# Minibinder designs against a Rhizobium radiobacter protein

The target is a nucleotide-diphospho-sugar transferase domain-containing protein from Rhizobium radiobacter.

Target sequence: MLWLDTDAVVHDLSVPVTRFFVGEEVFIYASDNPYWRSPFNAGVFICKGILALELMLEWAALYRPDQWEKHGEQWRCRDARWAGPAYEQGSFVINILPKYSQSVLFKQLPWQVLQSPFPLDNSFTLHFAERFKANIGVYCAAFPQTRLAREE

Starting binder: SEEEIEEIEEYREEFLELIDIAVRFFRRVVRRFRRQIRRARRSSGSSSSREIRRIRRIIREFKEEFSEMMAELLEVYFEIQEELRELEEQ

Folding the sequences together gives this model.
């Protein structure tokens, strides 16, 4: 299974997701691009099997509804730290990653492969997170069939 | 510590890579849109003129958005350099 946030896209359609599983891996992720200095970005990951489902349930159980308040039409986190412990990314980095980062079941890829905000030769997916989100439209307009053209 | 300095230096180099690929993306996007303008010019008529104006507007708007993004990337780069300077002075 490939997970994509709404601001992430597949850049290289020629790569099957199964290619990333060469051993016992069940969860494949990448560090964030250097703008954020994080060992994990939740916008893109690849997972398989029942152990991945159990991991996703463990991660979901970290949700703290008492840390979120509704202000008009928007939800705000009481802990305003960017990607902090109440956010899904921060909760993963603090509670999940230390338990499994040395496990053969987890594989960290370079940010260029999964989380790059700009296309590289080795990019499978791109993630136009936050500041970079404005580039999605221009990317799609300038590269409308780059990955599809490679299939031809 | 020397270990902290090495970590920040590695981060700085990786951040410079991010800046480099941003600049390359800008050049690739502009080049692809200029190619579209050349194709539109080979077509005569009012529709080609409208298409060229549309593309030029897209390029102009992208240049403005990209300049704002680059300013923000450079601010972070200068923050990294300041952090490194402070550690080296300890």
């Amino acid at each position: 299974m490939l997970w994509l946030d709404t601001d992430a896209v597949v850049h290289d359609l020629s790569v099957p997701v199964t290619r990333f599983f060469v051993g016992e891996e069940v969860f494949i992720y990448a560090s964030d691009n250097p703008y954020w200095r994080s060992p994990f970005n939740a916008g893109v990951f690849i997972c398989k099997g029942i152990l991945a489902l159990e991991l996703m349930l463990e991660w979901a159980a970290l949700y703290r509804p008492d840390q979120w308040e509704k202000h008009g039409e928007q939800w705000r986190c009481r802990d305003a730290r960017w990607a902090g412990p109440a956010y899904e990314q921060g909760s993963f980095v603090i509670n999940i990653l230390p338990k499994y980062s040395q496990s053969v079941l987890f594989k960290q890829l370079p940010w260029q492969v999964l989380q790059s905000p700009f296309p590289l030769d080795n990019s499978f997916t791109l993630h136009f997170a936050e500041r970079f989100k404005a580039n999605i439209g221009v990317y799609c307009a300038a590269f409308p069939q780059t990955r599809l053209a490679r299939e031809e | 510590s020397e270990e902290e300095i090495e970590e920040i230096e590695e981060y700085r180099e990786e951040f410079l890579e991010l800046i480099d690929i941003a600049v390359r993306f800008f050049r690739r996007v502009v080049r692809r849109f200029r190619r579209q303008i050349r194709r539109a010019r080979r077509s005569s008529g009012s529709s080609s003129s409208r298409e060229i104006r549309r593309i030029r507007r897209i390029i102009r708007e992208f240049k403005e958005e990209f300049s704002e993004m680059m300013a923000e990337l450079l601010e972070v780069y200068f923050e990294i350099q300041e952090e490194l300077r402070e550690l080296e002075e300890q």

All structures and binding effects here are model predictions, and experiments might show something different.

## 1. F25M+R28Y

The F25M+R28Y variant is thought to leave the binder far less able to bind the target. In the starting design, our baseline, F25 on helix 1 sits among target F118, P119, N135, Y139 and F143, while binder R28 hydrogen-bonds to the P119 backbone and touches F143. The variant has no reliable placement. Losing a ring from such aromatic surroundings may be costly, but either mutation could be responsible.

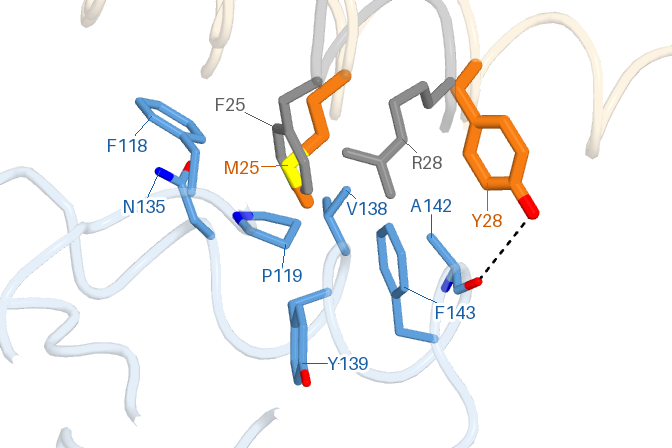
F25M+R28Y near target F118, P119, Y139 and F143, with old side chains in gray, new ones in orange and target residues in blue. Each close-up shows one of several predicted models, with close polar atoms joined by dashes; the text goes by what most predictions agree on, which may be fewer bonds.

## 2. L18I+Q36W

With L18I+Q36W, binding would probably be compromised. On helix 1, L18 reaches target P34, Y35, W111, P117 and F118. Isoleucine gains N33 but loses Y35 and F118, and binder Y11 and F15 both leave P34. Position 36 only grazes target A141 with either side chain, so the likelier cause is isoleucine, whose branch lies closer to the backbone.

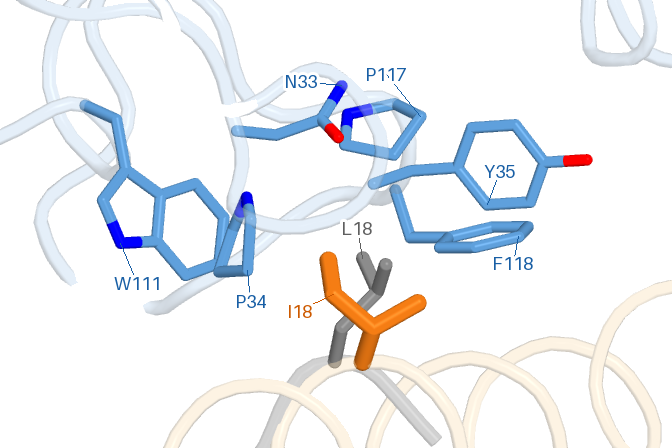
L18I with target P34, Y35, W111 and F118.

## 3. A22Y+F62Q+E65D

Swapping in A22Y+F62Q+E65D is predicted to give a weaker binder. Position 22 still meets target F118. On helix 2, Q62 still meets target V138, though a polar amide is a poorer partner for valine, and D65 gives up a faint touch on target A134. Binder R28 also loses its hydrogen bond, and V29 and F33 slip off target A142, suggesting a shift in helix 1.

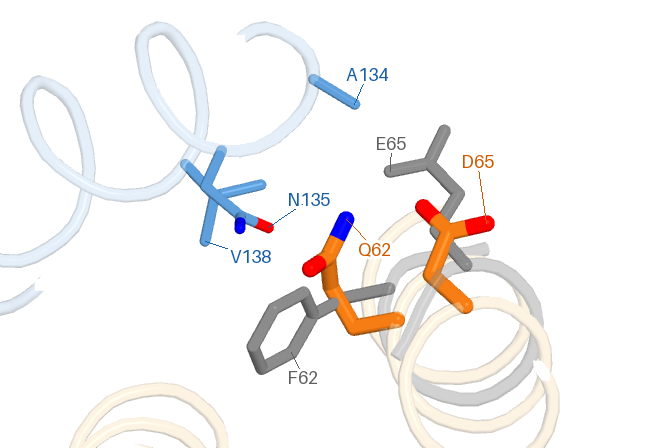
F62Q+E65D beside target A134, N135 and V138.

## 4. L18N+F25Y+Q36N

Scoring L18N+F25Y+Q36N suggests much poorer binding, and the model cannot settle on a bound arrangement. Binder Q36 has little contact to lose, but L18 and F25 both lie against largely nonpolar surface, including target F118. An amide at 18 or a hydroxyl at 25 could be buried there without a hydrogen-bond partner.

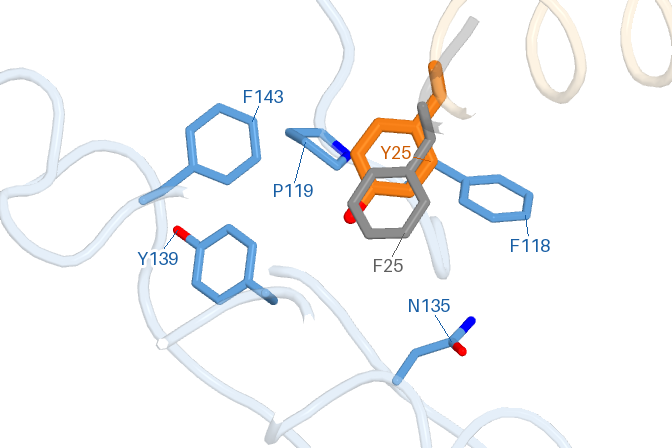
F25Y among target F118, P119, N135, Y139 and F143.

## 5. E17K+M69L

For the binder carrying E17K+M69L, predicted association is about on par with the baseline. K17 loses glutamate's hydrogen bond to target Q112 and only brushes that residue and W111, so the bond appears dispensable. On helix 2, leucine keeps methionine's contacts with target F118, R131 and F132, although binder L73 loses F132. Neither mutation is carried forward.

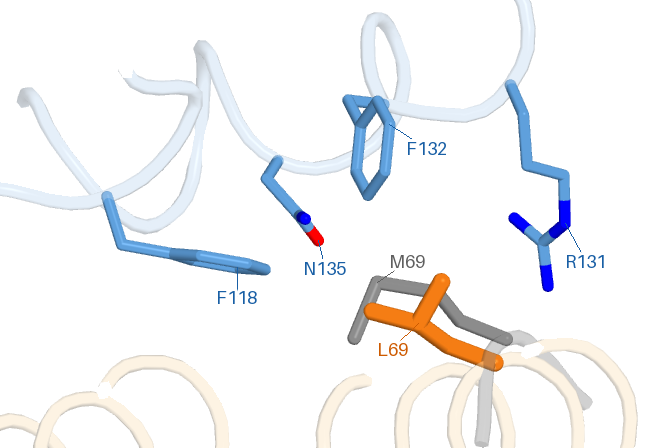
M69L beside target F118, R131 and F132.

## 6. I21R+F25M

The I21R+F25M variant is thought to be far less able to bind, and no dependable complex emerges. Binder I21 ordinarily rests against target W111, F118 and L120, a greasy patch where a charge may be hard to accommodate. F25M is also present in design 1, however, and could account for the drop by itself.

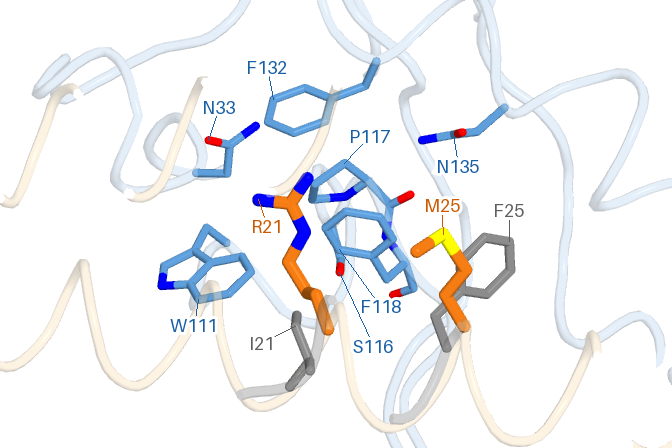
I21R+F25M laid onto the baseline's pose, near target W111, P117, F118 and N135.

## 7. V29F+E72Q

If V29F+E72Q were made, binding would probably be severely compromised. On helix 1, the compact V29 fits against target V138 and A142, where a phenyl ring may lack room. On helix 2, E72 forms a salt bridge with target R131 that neutral glutamine cannot make. With the variant's position uncertain, crowding and lost charge cannot be told apart.

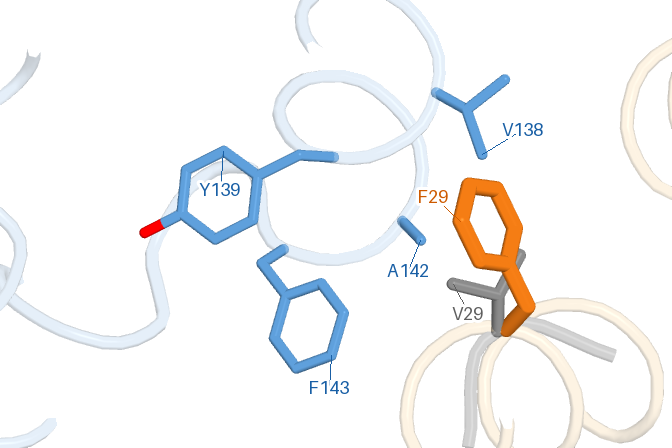
V29F laid onto the baseline's pose, beside target V138, Y139, A142 and F143.

## 8. L18T+M69F+L73W

Swapping in L18T+M69F+L73W is expected to leave a much weaker binder, again without a trustworthy placement. Threonine is shorter and more polar than the leucine that spans target P34, W111 and F118. The other mutations add bulky rings where binder M69 meets target F118, R131 and F132, and L73 meets Y35 and F132. Underfilling one site and overfilling the other are both plausible.

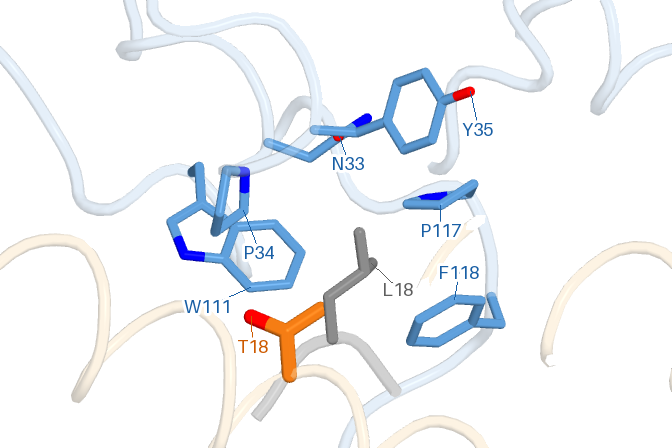
L18T with target P34, Y35, W111 and F118.

## 9. A22L+F33P+Q36W

Scoring A22L+F33P+Q36W suggests far poorer binding. L22 stays against target F118, and W36 now lies across target V138, A141 and A142. P33, though, loses phenylalanine's hold on A141 and A142, and proline tends to distort a helix. Binder F25 trades target N135 for V138, L18 leaves F118, and R28 loses its hydrogen bond. New contacts, including some from helix 2, apparently do not compensate.

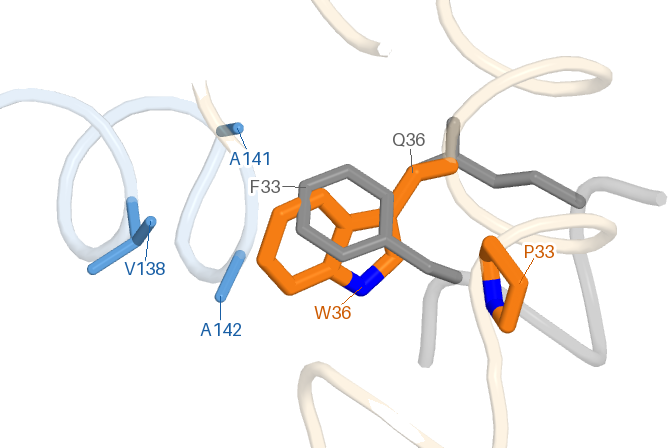
F33P+Q36W next to target V138, A141 and A142.

## 10. F15V+I21W+F62K

For F15V+I21W+F62K, association is predicted to be strongly disfavored relative to the baseline. On helix 1, V15 keeps target P34 but no longer reaches Y35. W21 loses target W111 and F118 and lies against L120 and D121, as though too large for isoleucine's place. K62 brings a charge beside target V138, and binder F33 loses A141 and A142. Any of these could contribute.

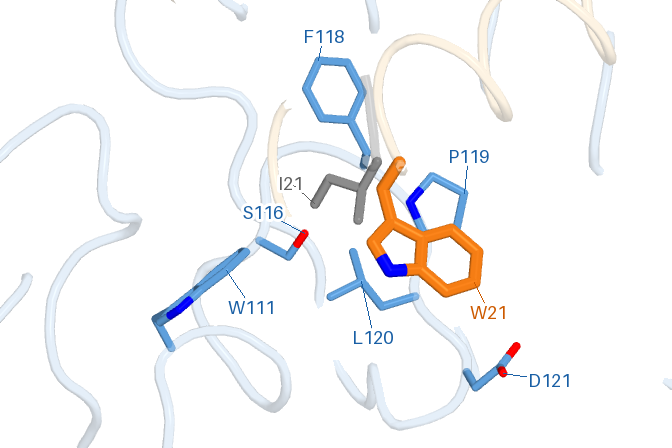
I21W near target W111, F118, L120 and D121.

## 11. Y11W+I21A

The Y11W+I21A variant is thought to leave the binder better able to bind. Early in helix 1, W11 preserves tyrosine's hydrogen bond to the target P34 backbone and its contact with R37, though it rests less on P34 itself. A21 keeps target F118 and L120 while releasing W111. Binder E17 gains packing against Q112, but R28 loses its hydrogen bond and M69 leaves R131.

These contacts do not clearly explain the gain. The broad indole may suit R37, or alanine may let the helix settle more comfortably. Both mutations enter the new baseline.

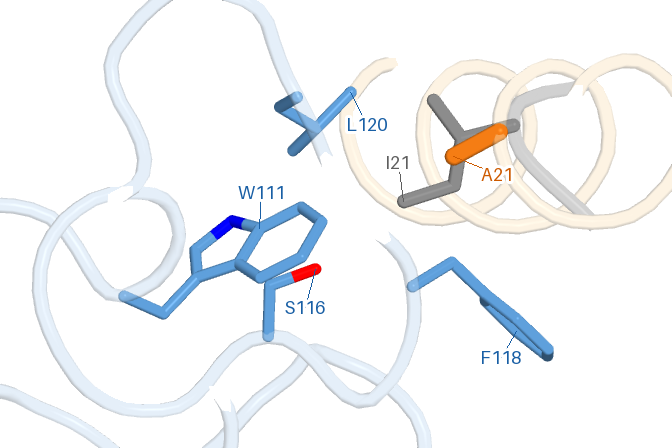
I21A with target W111, F118 and L120.

## 12. W11Y+F25L+E72W

With W11Y+F25L+E72W, binding would probably be impaired. Y11 regains packing against target P34. L25 keeps target P119 and Y139 but exchanges F118 and N135 for V138 and F143, while W72 touches target R131 without a salt bridge. Binder R28 and R32 rearrange their backbone hydrogen bonds around target A141 and A142, and L18 leaves P34. The reversion at 11 is not isolated, so tryptophan's own value remains open.

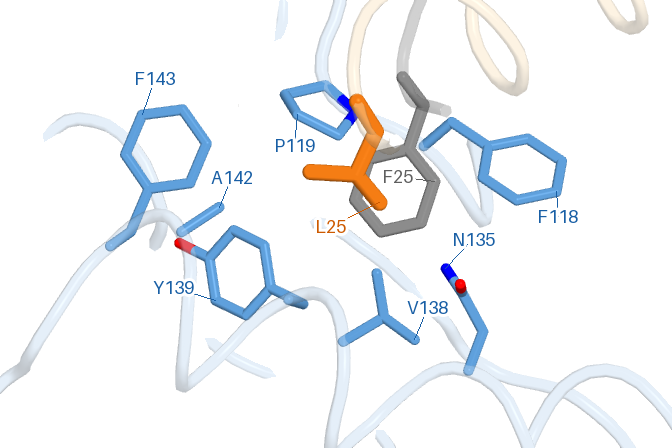
F25L among target F118, P119, V138, Y139 and F143.

## 13. F33I+M69F

Swapping in F33I+M69F is predicted to weaken the binder. I33 holds target A142 but loses A141. F69 retains target F118 and F132 and adds R131, yet binder A21 loses F118 and L73 loses F132. The rigid ring may displace its neighbors, which would fit design 8 and the tolerance of leucine in design 5, though the shorter residue at 33 may also matter.

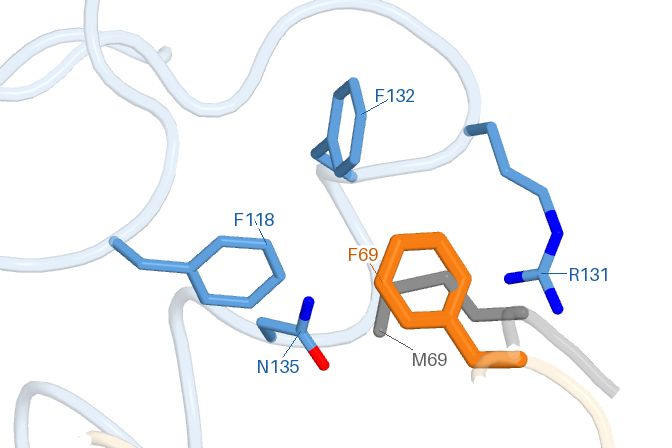
M69F beside target F118, R131 and F132.

## 14. A21L+F25M

Scoring A21L+F25M suggests much poorer binding. L21 adds target W111 to alanine's contacts, while M25 keeps target F118, P119 and Y139 but loses N135. Binder E17 also stops packing against Q112. These modest changes hardly explain so large a drop. F25M has now fared very badly with three different companions, which points to a need for the flat ring without proving it.

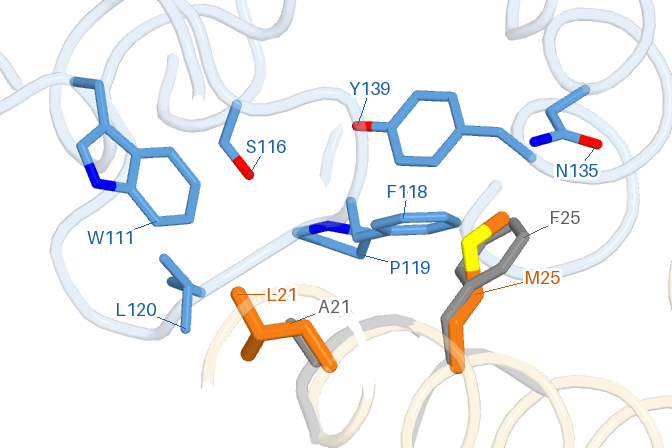
A21L+F25M near target W111, F118, L120, N135 and Y139.

## 15. F15I+F62L

For the binder carrying F15I+F62L, modelled association is disfavored relative to the baseline. Like valine in design 10, I15 keeps target P34 and loses Y35, suggesting that it takes a ring to reach both. L62 still meets target V138. Elsewhere, binder A21 loses F118, F25 trades N135 for V138, and R32 loses F143, so the effect seems to spread along helix 1.

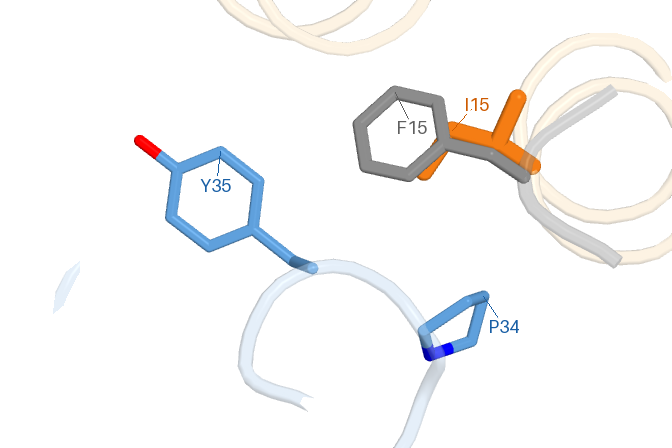
F15I against target P34 and Y35.

## 16. R28K+V76T

The R28K+V76T variant is thought to be about as able to bind as the baseline. Lysine preserves arginine's charge and its contact with target F143, and the baseline already lacks the hydrogen bond to P119. On helix 2, threonine has nearly valine's shape and still touches target Y35. Both positions seem to accept conservative replacements, but the baseline stays unchanged.

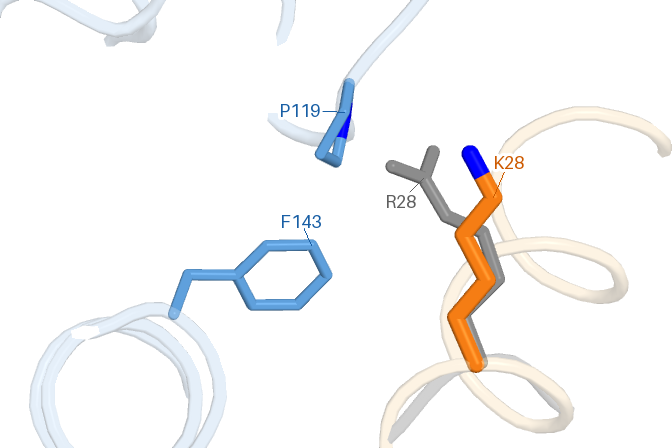
R28K near target P119 and F143.

## 17. E14D+A22G+I58M

If E14D+A22G+I58M were made, binding would probably be improved. On helix 1, the shorter D14 keeps target P34 and adds W111, while G22 barely reaches target F118. On helix 2, M58 skims target A141, where isoleucine makes no lasting contact. Binder F66 now engages F118 and N135, and F33 gains V138, although R32 loses its hydrogen bond to the A142 backbone.

Glycine usually costs helix stability, but removing the methyl at 22 may make room for F66 to reach F118. No mutation is tested alone, and all three join the baseline.

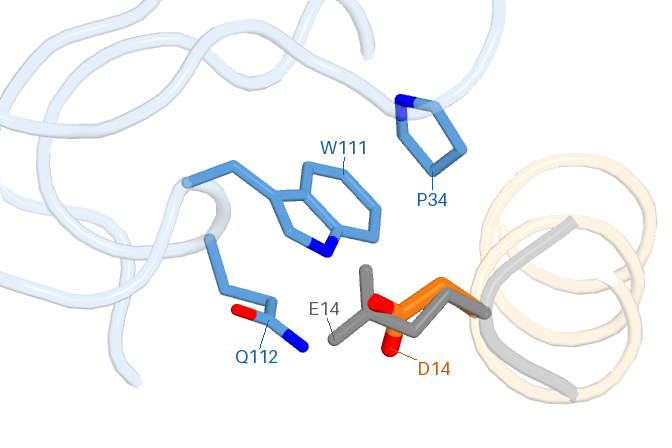
E14D with target P34, W111 and Q112.

## 18. F25V+R32V

Swapping in F25V+R32V is expected to give a weaker binder. V25 retains only target F118, losing P119, N135 and Y139. V32 merely grazes target A141 and A142, where arginine lies along A142 and F143. Binder R28 picks up a hydrogen bond to the A142 backbone and M69 gains N135, but V29 loses V138 and A142, and F33 loses V138. Both valines appear too short to fill their sites.

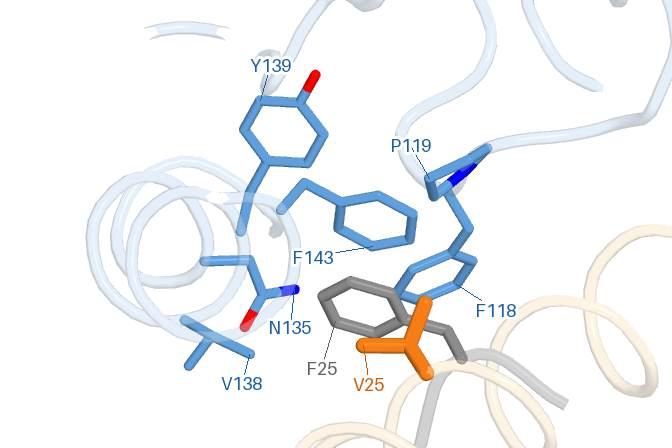
F25V among target F118, P119, N135 and Y139.

## The final design

Design 17 is the best overall. It carries Y11W+E14D+I21A+A22G+I58M and is predicted to bind better than the starting design, with a confidently modelled interface.

Final binder: SEEEIEEIEEWREDFLELIDAGVRFFRRVVRRFRRQIRRARRSSGSSSSREIRRIRRMIREFKEEFSEMMAELLEVYFEIQEELRELEEQ

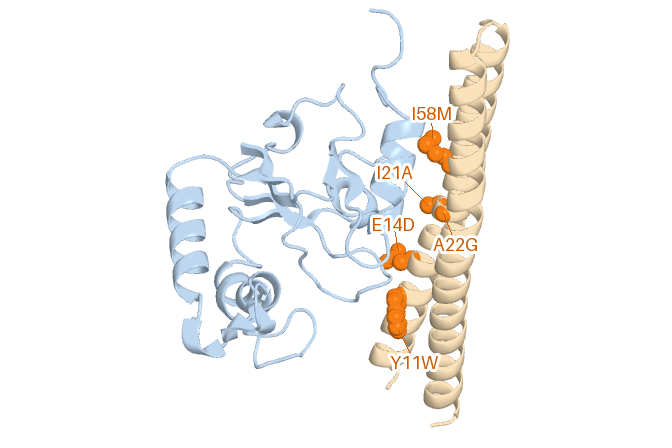
The final complex, with the target in pale blue, the binder in pale orange and side chains that differ from the start as orange spheres.

## What this target wants

The predictions favor a largely hydrophobic helix 1 running from target P34 and Y35, past F118, to V138 and A142. Its apparent anchors are binder F15, L18 and F25, supported by a compact V29 and an aromatic F33. Every design replacing one of these fares worse, although always with other mutations present.

Small residues are favored at binder 21 and 22, beside target F118. The preferred design also has tryptophan at 11, hydrogen-bonded to the target P34 backbone, aspartate at 14 against P34 and W111, and the long R32 along A142 and F143.

On helix 2, the predictions favor F62 against target V138, F66 against F118 and N135, methionine or leucine at 69, leucine at 73, and E72 paired with target R131. Binder positions 17, 28 and 76 tolerate some change, and the hydrogen bonds from 17, 28 and 32 appear expendable.

The predictions argue against polar or beta-branched residues at 18, any tested substitute for F25, and proline within helix 1. Bulky rings at 21, 22, 29, 69 and 73 also appear only in designs expected to bind less well.